Target, a DUF2007 domain-containing protein from Bacteroidota: MTETWEVIYSTPLPHRAELAKALLLEHDISAVVINKQSSSYPTIGWGKSEVHVLAQDAILAKVILENEATFS

Starting nanobody (VHH), numbered sequentially along the chain: EVQLVESGGGLVQAGGSLRLSCAASGFTVGSVRMGWYRQAPGKQRVVVASISSRGKTVYPDSVKGRFTISRDNAKNTVYLQMNSLKPEDTAVYYCAKASRSGGYGIDHWGQGTQVTVSS

The two are predicted to dock like this:
Amino acid sequence: MTETWEVIYSTPLPHRAELAKALLLEHDISAVVINKQSSSYPTIGWGKSEVHVLAQDAILAKVILENEATFS
Amino acid sequence: EVQLVESGGGLVQAGGSLRLSCAASGFTVGSVRMGWYRQAPGKQRVVVASISSRGKTVYPDSVKGRFTISRDNAKNTVYLQMNSLKPEDTAVYYCAKASRSGGYGIDHWGQGTQVTVSS
């Protein structure tokens, strides 16, 4: 449906995900950063941060990030 | 009531140029993201140009350097200048308006204008 969110960028570095979100907002695209560091056990682990956009914005969001050298 | 009316489509020879217009009413084109999308037969509708409320533009590699989106706030109109046209550019071209709030997704489409590029 029209309210489905898709992952369009994933990085182990949370600040990179926040930069991508900020860039997308400059292009009037709403994005949510989801941190995938979760465990039922104590671990020393590597997490990742995901940038999610509405499905209808996913193609444009990818084009925006690809056009920016930092994310290409 | 929001309306988007495309014009300027037609038949053009490869290597030629065409300028599409999208006359908008019911909102200010400079206040939201506007875009041009195209749909070839049997394919999905895909973005070819976008201009944000801040004037930031973006293009996919397939048209970058050949297509230019612009707007004229006094006429409340968005344009797509298409140069060096190729037969692959043949499609119905749609003007699109993004939402001002929420997810910023496309909330209105025009009726479309046909562009046909002959070899």

All structures and binding effects described here were predicted by computation, and none was measured experimentally.

## Round 1

Ser50Tyr, in CDR2, scored far below the starting design, the first incumbent. Ser50 had rested against target Leu60, whereas the tyrosine variant could not be placed reliably on the target. The space beside that leucine was probably too small for an aromatic ring.

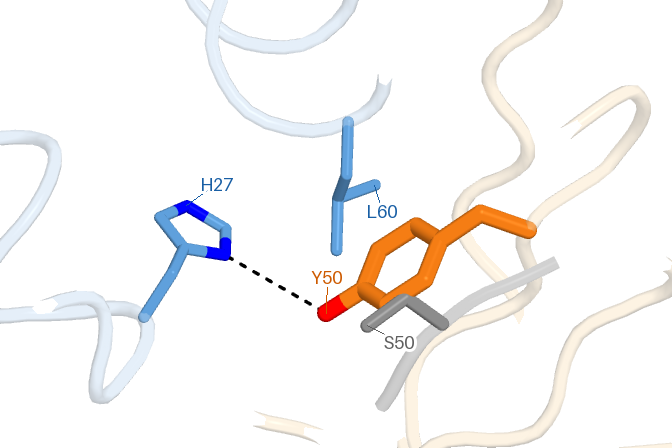
Ser50Tyr near target His27 and Leu60, with the old side chain in gray, the new one in orange and target residues in blue. Dashes in these pictures mark polar contacts in a single prediction; the text follows the consensus of the predictions, so the two can differ.

## Round 2

The CDR2 mutation Ser53Asn was predicted to diminish binding and was dropped. Ser53 had hydrogen-bonded to target Asp28 through both its backbone and its hydroxyl. The variant gave no dependable complex, suggesting that the longer amide could not reproduce this close pairing.

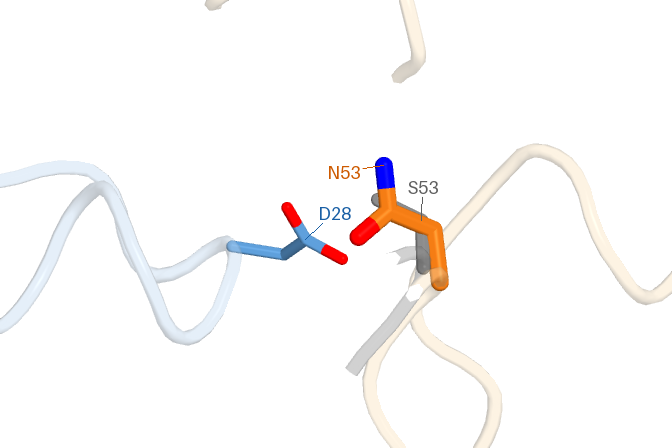
Ser53Asn beside target Asp28.

## Round 3

Gly105His, in CDR3, underperformed the incumbent in silico by a wide margin. Gly105 had only grazed target Gln56 and Asp57, yet histidine left the binding mode uncertain. With so little contact to lose, a plausible cause was that the rigid ring crowded the target or distorted the loop.

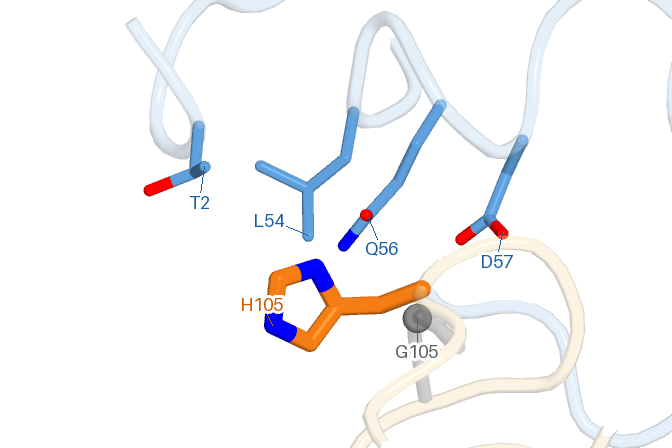
Gly105His laid onto the incumbent's pose, with target Thr2, Leu54, Gln56 and Asp57.

## Round 4

At the same position, Gly105Ala scored about level with the incumbent and was not adopted. Alanine made only marginal contact with target Glu3, Leu54 and Gln56, while binder Arg33 lost its hydrogen bond to the backbone of target His27. The loop thus appeared not to require glycine, although a methyl group added little.

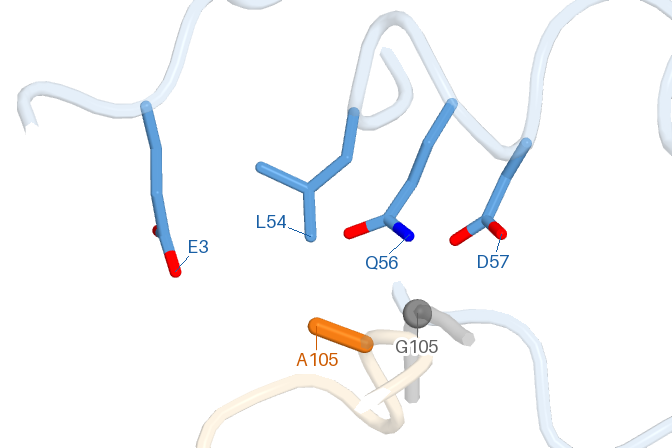
Gly105Ala near target Glu3, Leu54, Gln56 and Asp57.

## Round 5

Arg33His, in CDR1, was inferior by the score. Arg33 had formed a salt bridge with target Asp57, hydrogen-bonded to the target backbone at His27 and Asp28, and lain against Asp28, Ile29 and Leu60. No reliable pose emerged with histidine, which is shorter and mostly uncharged and probably could not span these partners.

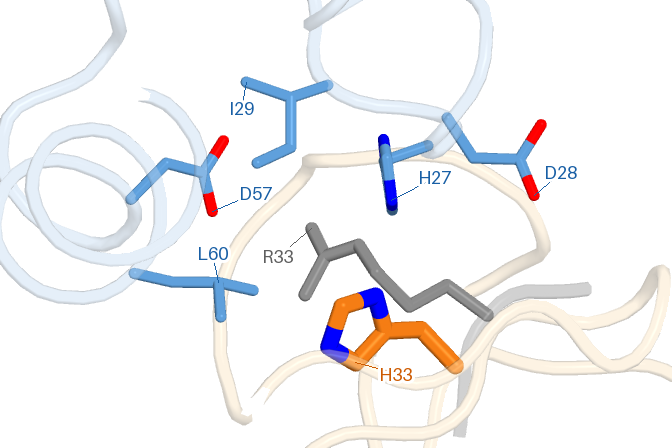
Arg33His among target His27, Asp28, Ile29, Asp57 and Leu60.

## Round 6

Gly103Pro, in CDR3, was predicted to boost binding, and the variant became the incumbent. Glycine had merely brushed target Ser30 and Asp57. Proline packed against target Trp5 and Leu54, both strand residues, and its backbone hydrogen-bonded to Ser30. Elsewhere, binder Lys56 gained packing against target Glu26, as did binder Pro60 against target Val63. The ring may have helped by covering a hydrophobic patch while stiffening the loop.

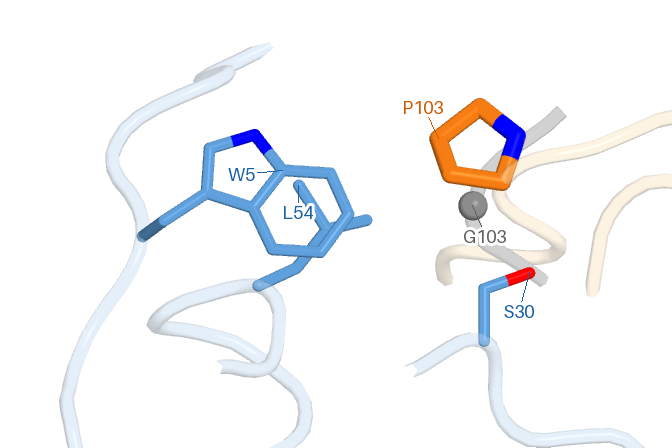
Gly103Pro with target Trp5, Ser30 and Leu54.

## Round 7

Arg33His was tested again, now alongside Pro103, and scored far below the incumbent. Arginine had still linked target Asp57 to the backbone of His27 and Asp28, and the histidine variant again lacked a trustworthy pose. The added CDR3 contacts apparently could not make up for the loss of a long, positive side chain in CDR1.

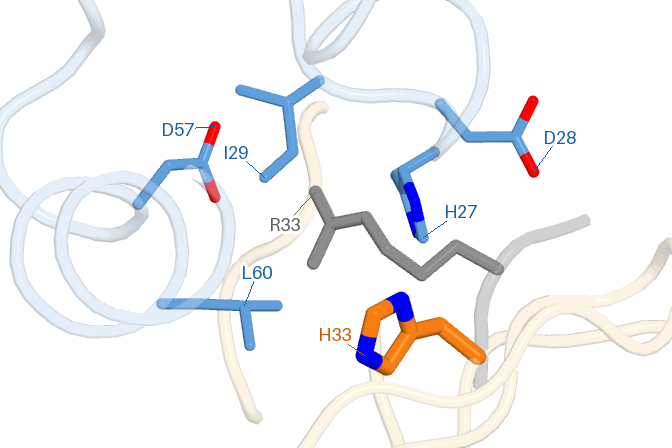
Arg33His with target His27, Asp28, Ile29, Asp57 and Leu60.

## Round 8

Arg33Lys/Tyr59Phe/Tyr104Arg, with one mutation in each CDR, outperformed the incumbent in silico and was carried forward. Lys33 kept the salt bridge to target Asp57 and the contacts with Asp28, but gave up those with His27, Ile29 and Leu60. Phe59 lost the backbone hydrogen bond that Tyr59 had made to target Asn67 and only skimmed Leu60 and Val63. Arg104 lay against target Asp28, as tyrosine had, and added a hydrogen bond to Ser30.

Packing also shifted elsewhere: binder Val47, Ser52 and Val58 gained contact with target Ile59, Asp28 and Leu60, respectively, while binder Ser50, Lys56 and Pro60 each lost some. Extra positive charge may have suited this acidic surface, but the gain could not be assigned to any one mutation.

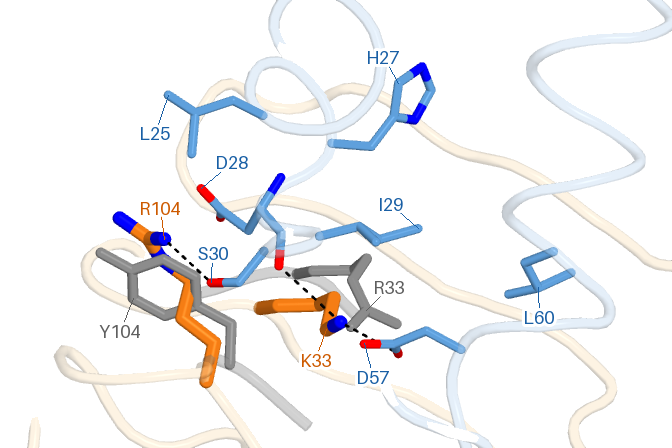
Arg33Lys and Tyr104Arg, with target residues including Asp28, Ser30 and Asp57.

## Round 9

Gly105Lys, in CDR3, was expected to enhance affinity and was retained. Like glycine, lysine made only glancing contact with target Leu54 and Gln56, and it just reached Met1, so its own contacts did not explain the result. Neighbouring Arg104, however, gained a salt bridge to target Asp28 and a backbone hydrogen bond to Gln56. The flexible lysine may have repositioned the loop while avoiding the crowding proposed for histidine.

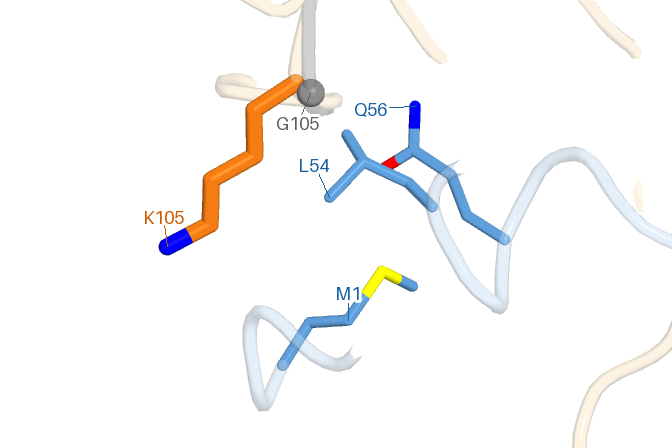
Gly105Lys near target Met1, Leu54 and Gln56.

## Round 10

With Val58Trp in CDR2, predicted binding diminished sharply. Val58 had nestled against Leu60, Val63 and Ile64 on a target helix, and the tryptophan variant could not be positioned with confidence. Both residues are hydrophobic, so the bulk of the indole was the likelier problem.

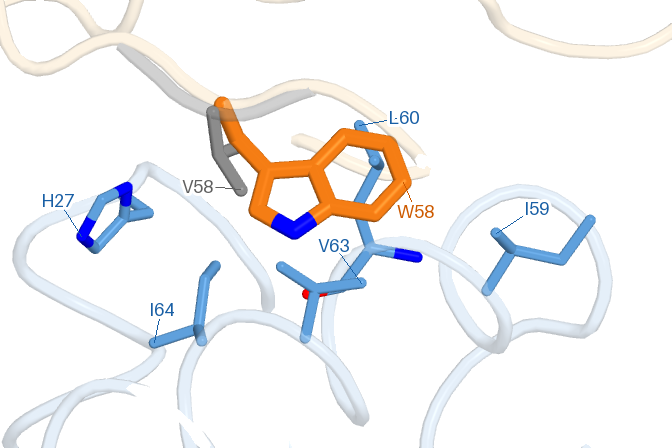
Val58Trp laid onto the incumbent's pose, with target His27, Ile59, Leu60, Val63 and Ile64.

## Round 11

Ser52Leu/Arg54His/Pro103Thr, spanning CDR2 and CDR3, was greatly inferior by the score. Ser52 had hydrogen-bonded to the backbone of target Glu26 and touched His27 and Asp28, Arg54 had formed a salt bridge with Glu26, and Pro103 had engaged target Trp5 and Ser30. The variant had no well-defined binding mode. Losing the hydroxyl, the charge or the ring could each have contributed, and their effects were not separable.

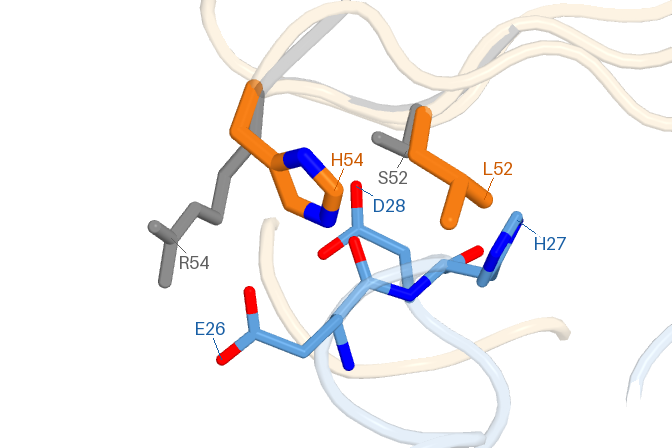
Ser52Leu and Arg54His laid onto the incumbent's pose, with target Glu26, His27 and Asp28.

## Round 12

The CDR3 reversion Pro103Gly left predicted binding essentially unchanged, and proline stayed. Glycine gave up the packing against target Trp5 and the hydrogen bond to Ser30, coming only loosely near Ser30 and Leu54. Proline's earlier advantage therefore seemed to depend on context, perhaps because Arg104 now helped to anchor the loop.

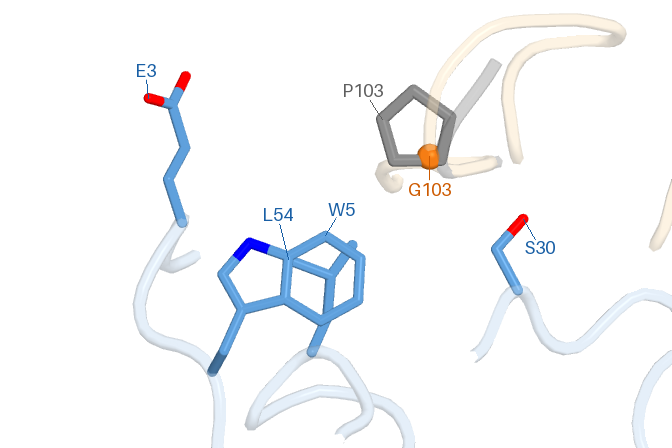
Pro103Gly with target Glu3, Trp5, Ser30 and Leu54.

## Round 13

Ser50Ala/Val58Leu/Lys105Tyr, in CDR2 and CDR3, was expected to reduce affinity severely. Ser50 had scarcely reached target Leu60, and Lys105 had sat at the interface edge, whereas Val58 had packed against target Leu60, Val63 and Ile64. No convincing complex was obtained. Leucine may have fitted the helix poorly, or tyrosine may have behaved as histidine did at position 105, but no mutation was tested alone.

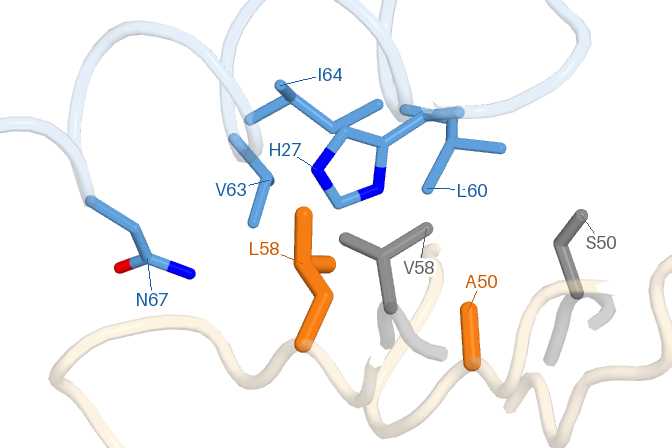
Val58Leu and Ser50Ala with target His27, Leu60, Val63, Ile64 and Asn67.

## Round 14

Phe59Met, in CDR2, scored on a par with the incumbent, which kept phenylalanine. Both residues made only faint contact with target Leu60 and Val63, consistent with a side chain that contributed little to the interface.

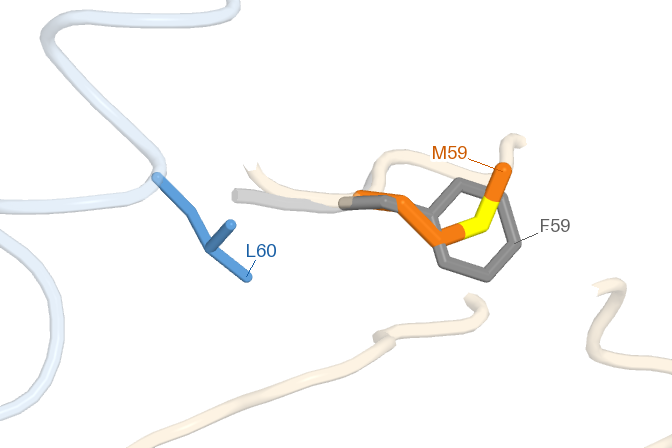
Phe59Met near target Leu60.

## Round 15

The CDR2 mutation Lys56Arg roughly matched the incumbent in silico and was not taken forward. Lysine had leaned on target Glu26 and His27. Arginine kept the His27 contact and formed a salt bridge with Glu26, but binder Arg104 lost its own bridge to target Asp28. The two changes may have offset each other.

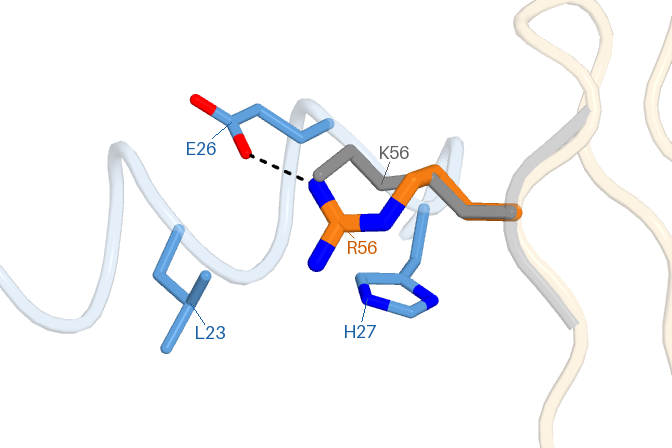
Lys56Arg beside target Leu23, Glu26 and His27.

## Round 16

Arg54Glu/Arg104Ser/Ile106Thr, in CDR2 and CDR3, scored far below the incumbent. Arg54 and Arg104 had formed salt bridges with target Glu26 and Asp28, respectively, and Arg104 had also bonded to Ser30 and Gln56. Ile106 had held target Gln56 through packing and a backbone hydrogen bond. The variant's placement was unresolved. Removing two positive charges and putting an acid near Glu26 was plausibly unfavorable, although the threonine could equally have been responsible.

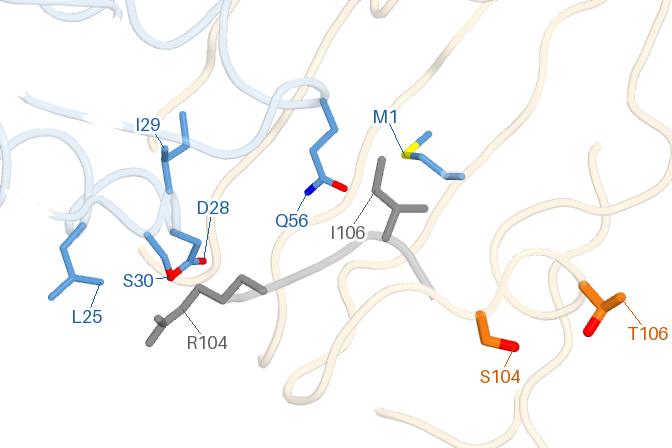
Arg104Ser and Ile106Thr laid onto the incumbent's pose, with target residues including Asp28, Ser30 and Gln56.

## Round 17

On its own, the CDR3 mutation Ile106Thr underperformed heavily in silico. Threonine could in principle keep the backbone hydrogen bond to target Gln56, yet no reliable complex was modelled. The larger, nonpolar isoleucine was probably needed to pack against Gln56 or to support the loop. Because this mutation sufficed for a large loss, round 16 established no separate cost for replacing the arginines.

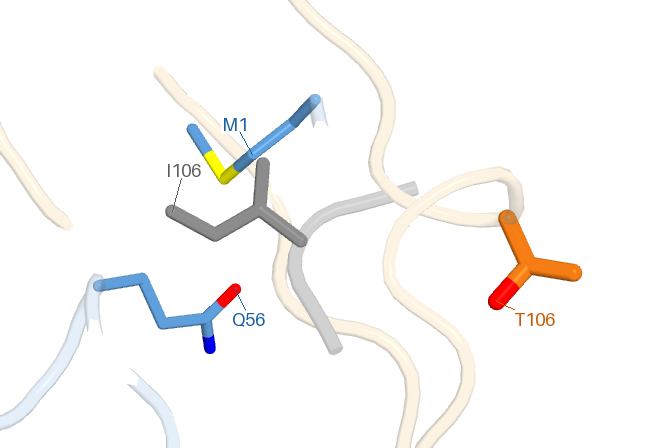
Ile106Thr laid onto the incumbent's pose, with target Met1 and Gln56.

## Round 18

The CDR3 reversion Arg104Tyr left expected affinity about the same, and arginine was retained. Tyrosine lost the salt bridge to target Asp28 and the hydrogen bond to Ser30, but it still packed against Asp28, kept the backbone bond to Gln56 and reached Leu25. Binder Lys64 gained a hydrogen bond to target Asn67 and Lys105 a salt bridge to target Glu3, while Gly102 lost its backbone bond to target Ser30. These exchanges apparently balanced, so a charge at position 104 was not essential in this background.

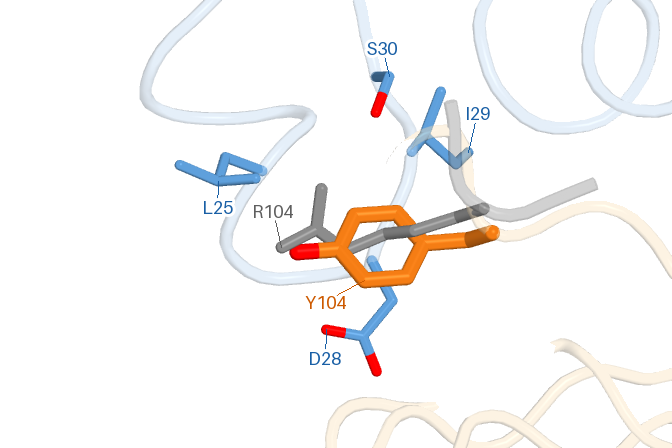
Arg104Tyr with target Leu25, Asp28, Ile29 and Ser30.

## Final design

The best design was the incumbent from round 9, Arg33Lys/Tyr59Phe/Gly103Pro/Tyr104Arg/Gly105Lys. It scored far above the starting design, and its interface was predicted with confidence.

Final sequence: EVQLVESGGGLVQAGGSLRLSCAASGFTVGSVKMGWYRQAPGKQRVVVASISSRGKTVFPDSVKGRFTISRDNAKNTVYLQMNSLKPEDTAVYYCAKASRSGPRKIDHWGQGTQVTVSS

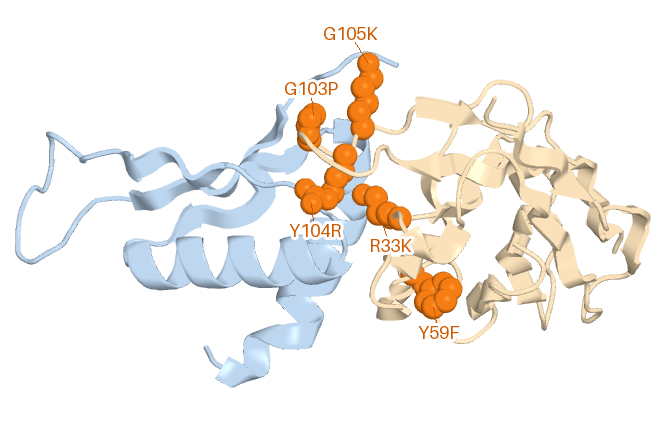
The whole final complex, with the target in pale blue, the binder in pale orange and side chains that differ from the start as orange spheres.

## What the predictions favored

The predictions favored a binder that met the target's acidic Glu26, Asp28 and Asp57 with positive charges and hydrogen-bond donors. Binder position 33 called for a long cation, lysine or arginine, to reach target Asp57. Serines at 52 and 53 fitted closely against the target stretch from Glu26 to Asp28, with Arg54 alongside, although only Ser53 was tested alone. Lysine and arginine served equally at 56.

Against the target helix bearing Ile59, Leu60, Val63 and Ile64, the favored binder presented compact side chains: Val47, Ser50 and Val58. In CDR3, the predictions preferred nonpolar Ile106 against target Gln56 and a flexible lysine at 105. Pro103 covered target Trp5 and helped in one background but was dispensable in a later one. Position 104 accepted arginine or tyrosine, and 59 accepted phenylalanine or methionine.

The changes to avoid, according to the predictions, were large aromatics at binder positions 50 and 58, histidine at 33 or 105, asparagine at 53 and threonine at 106.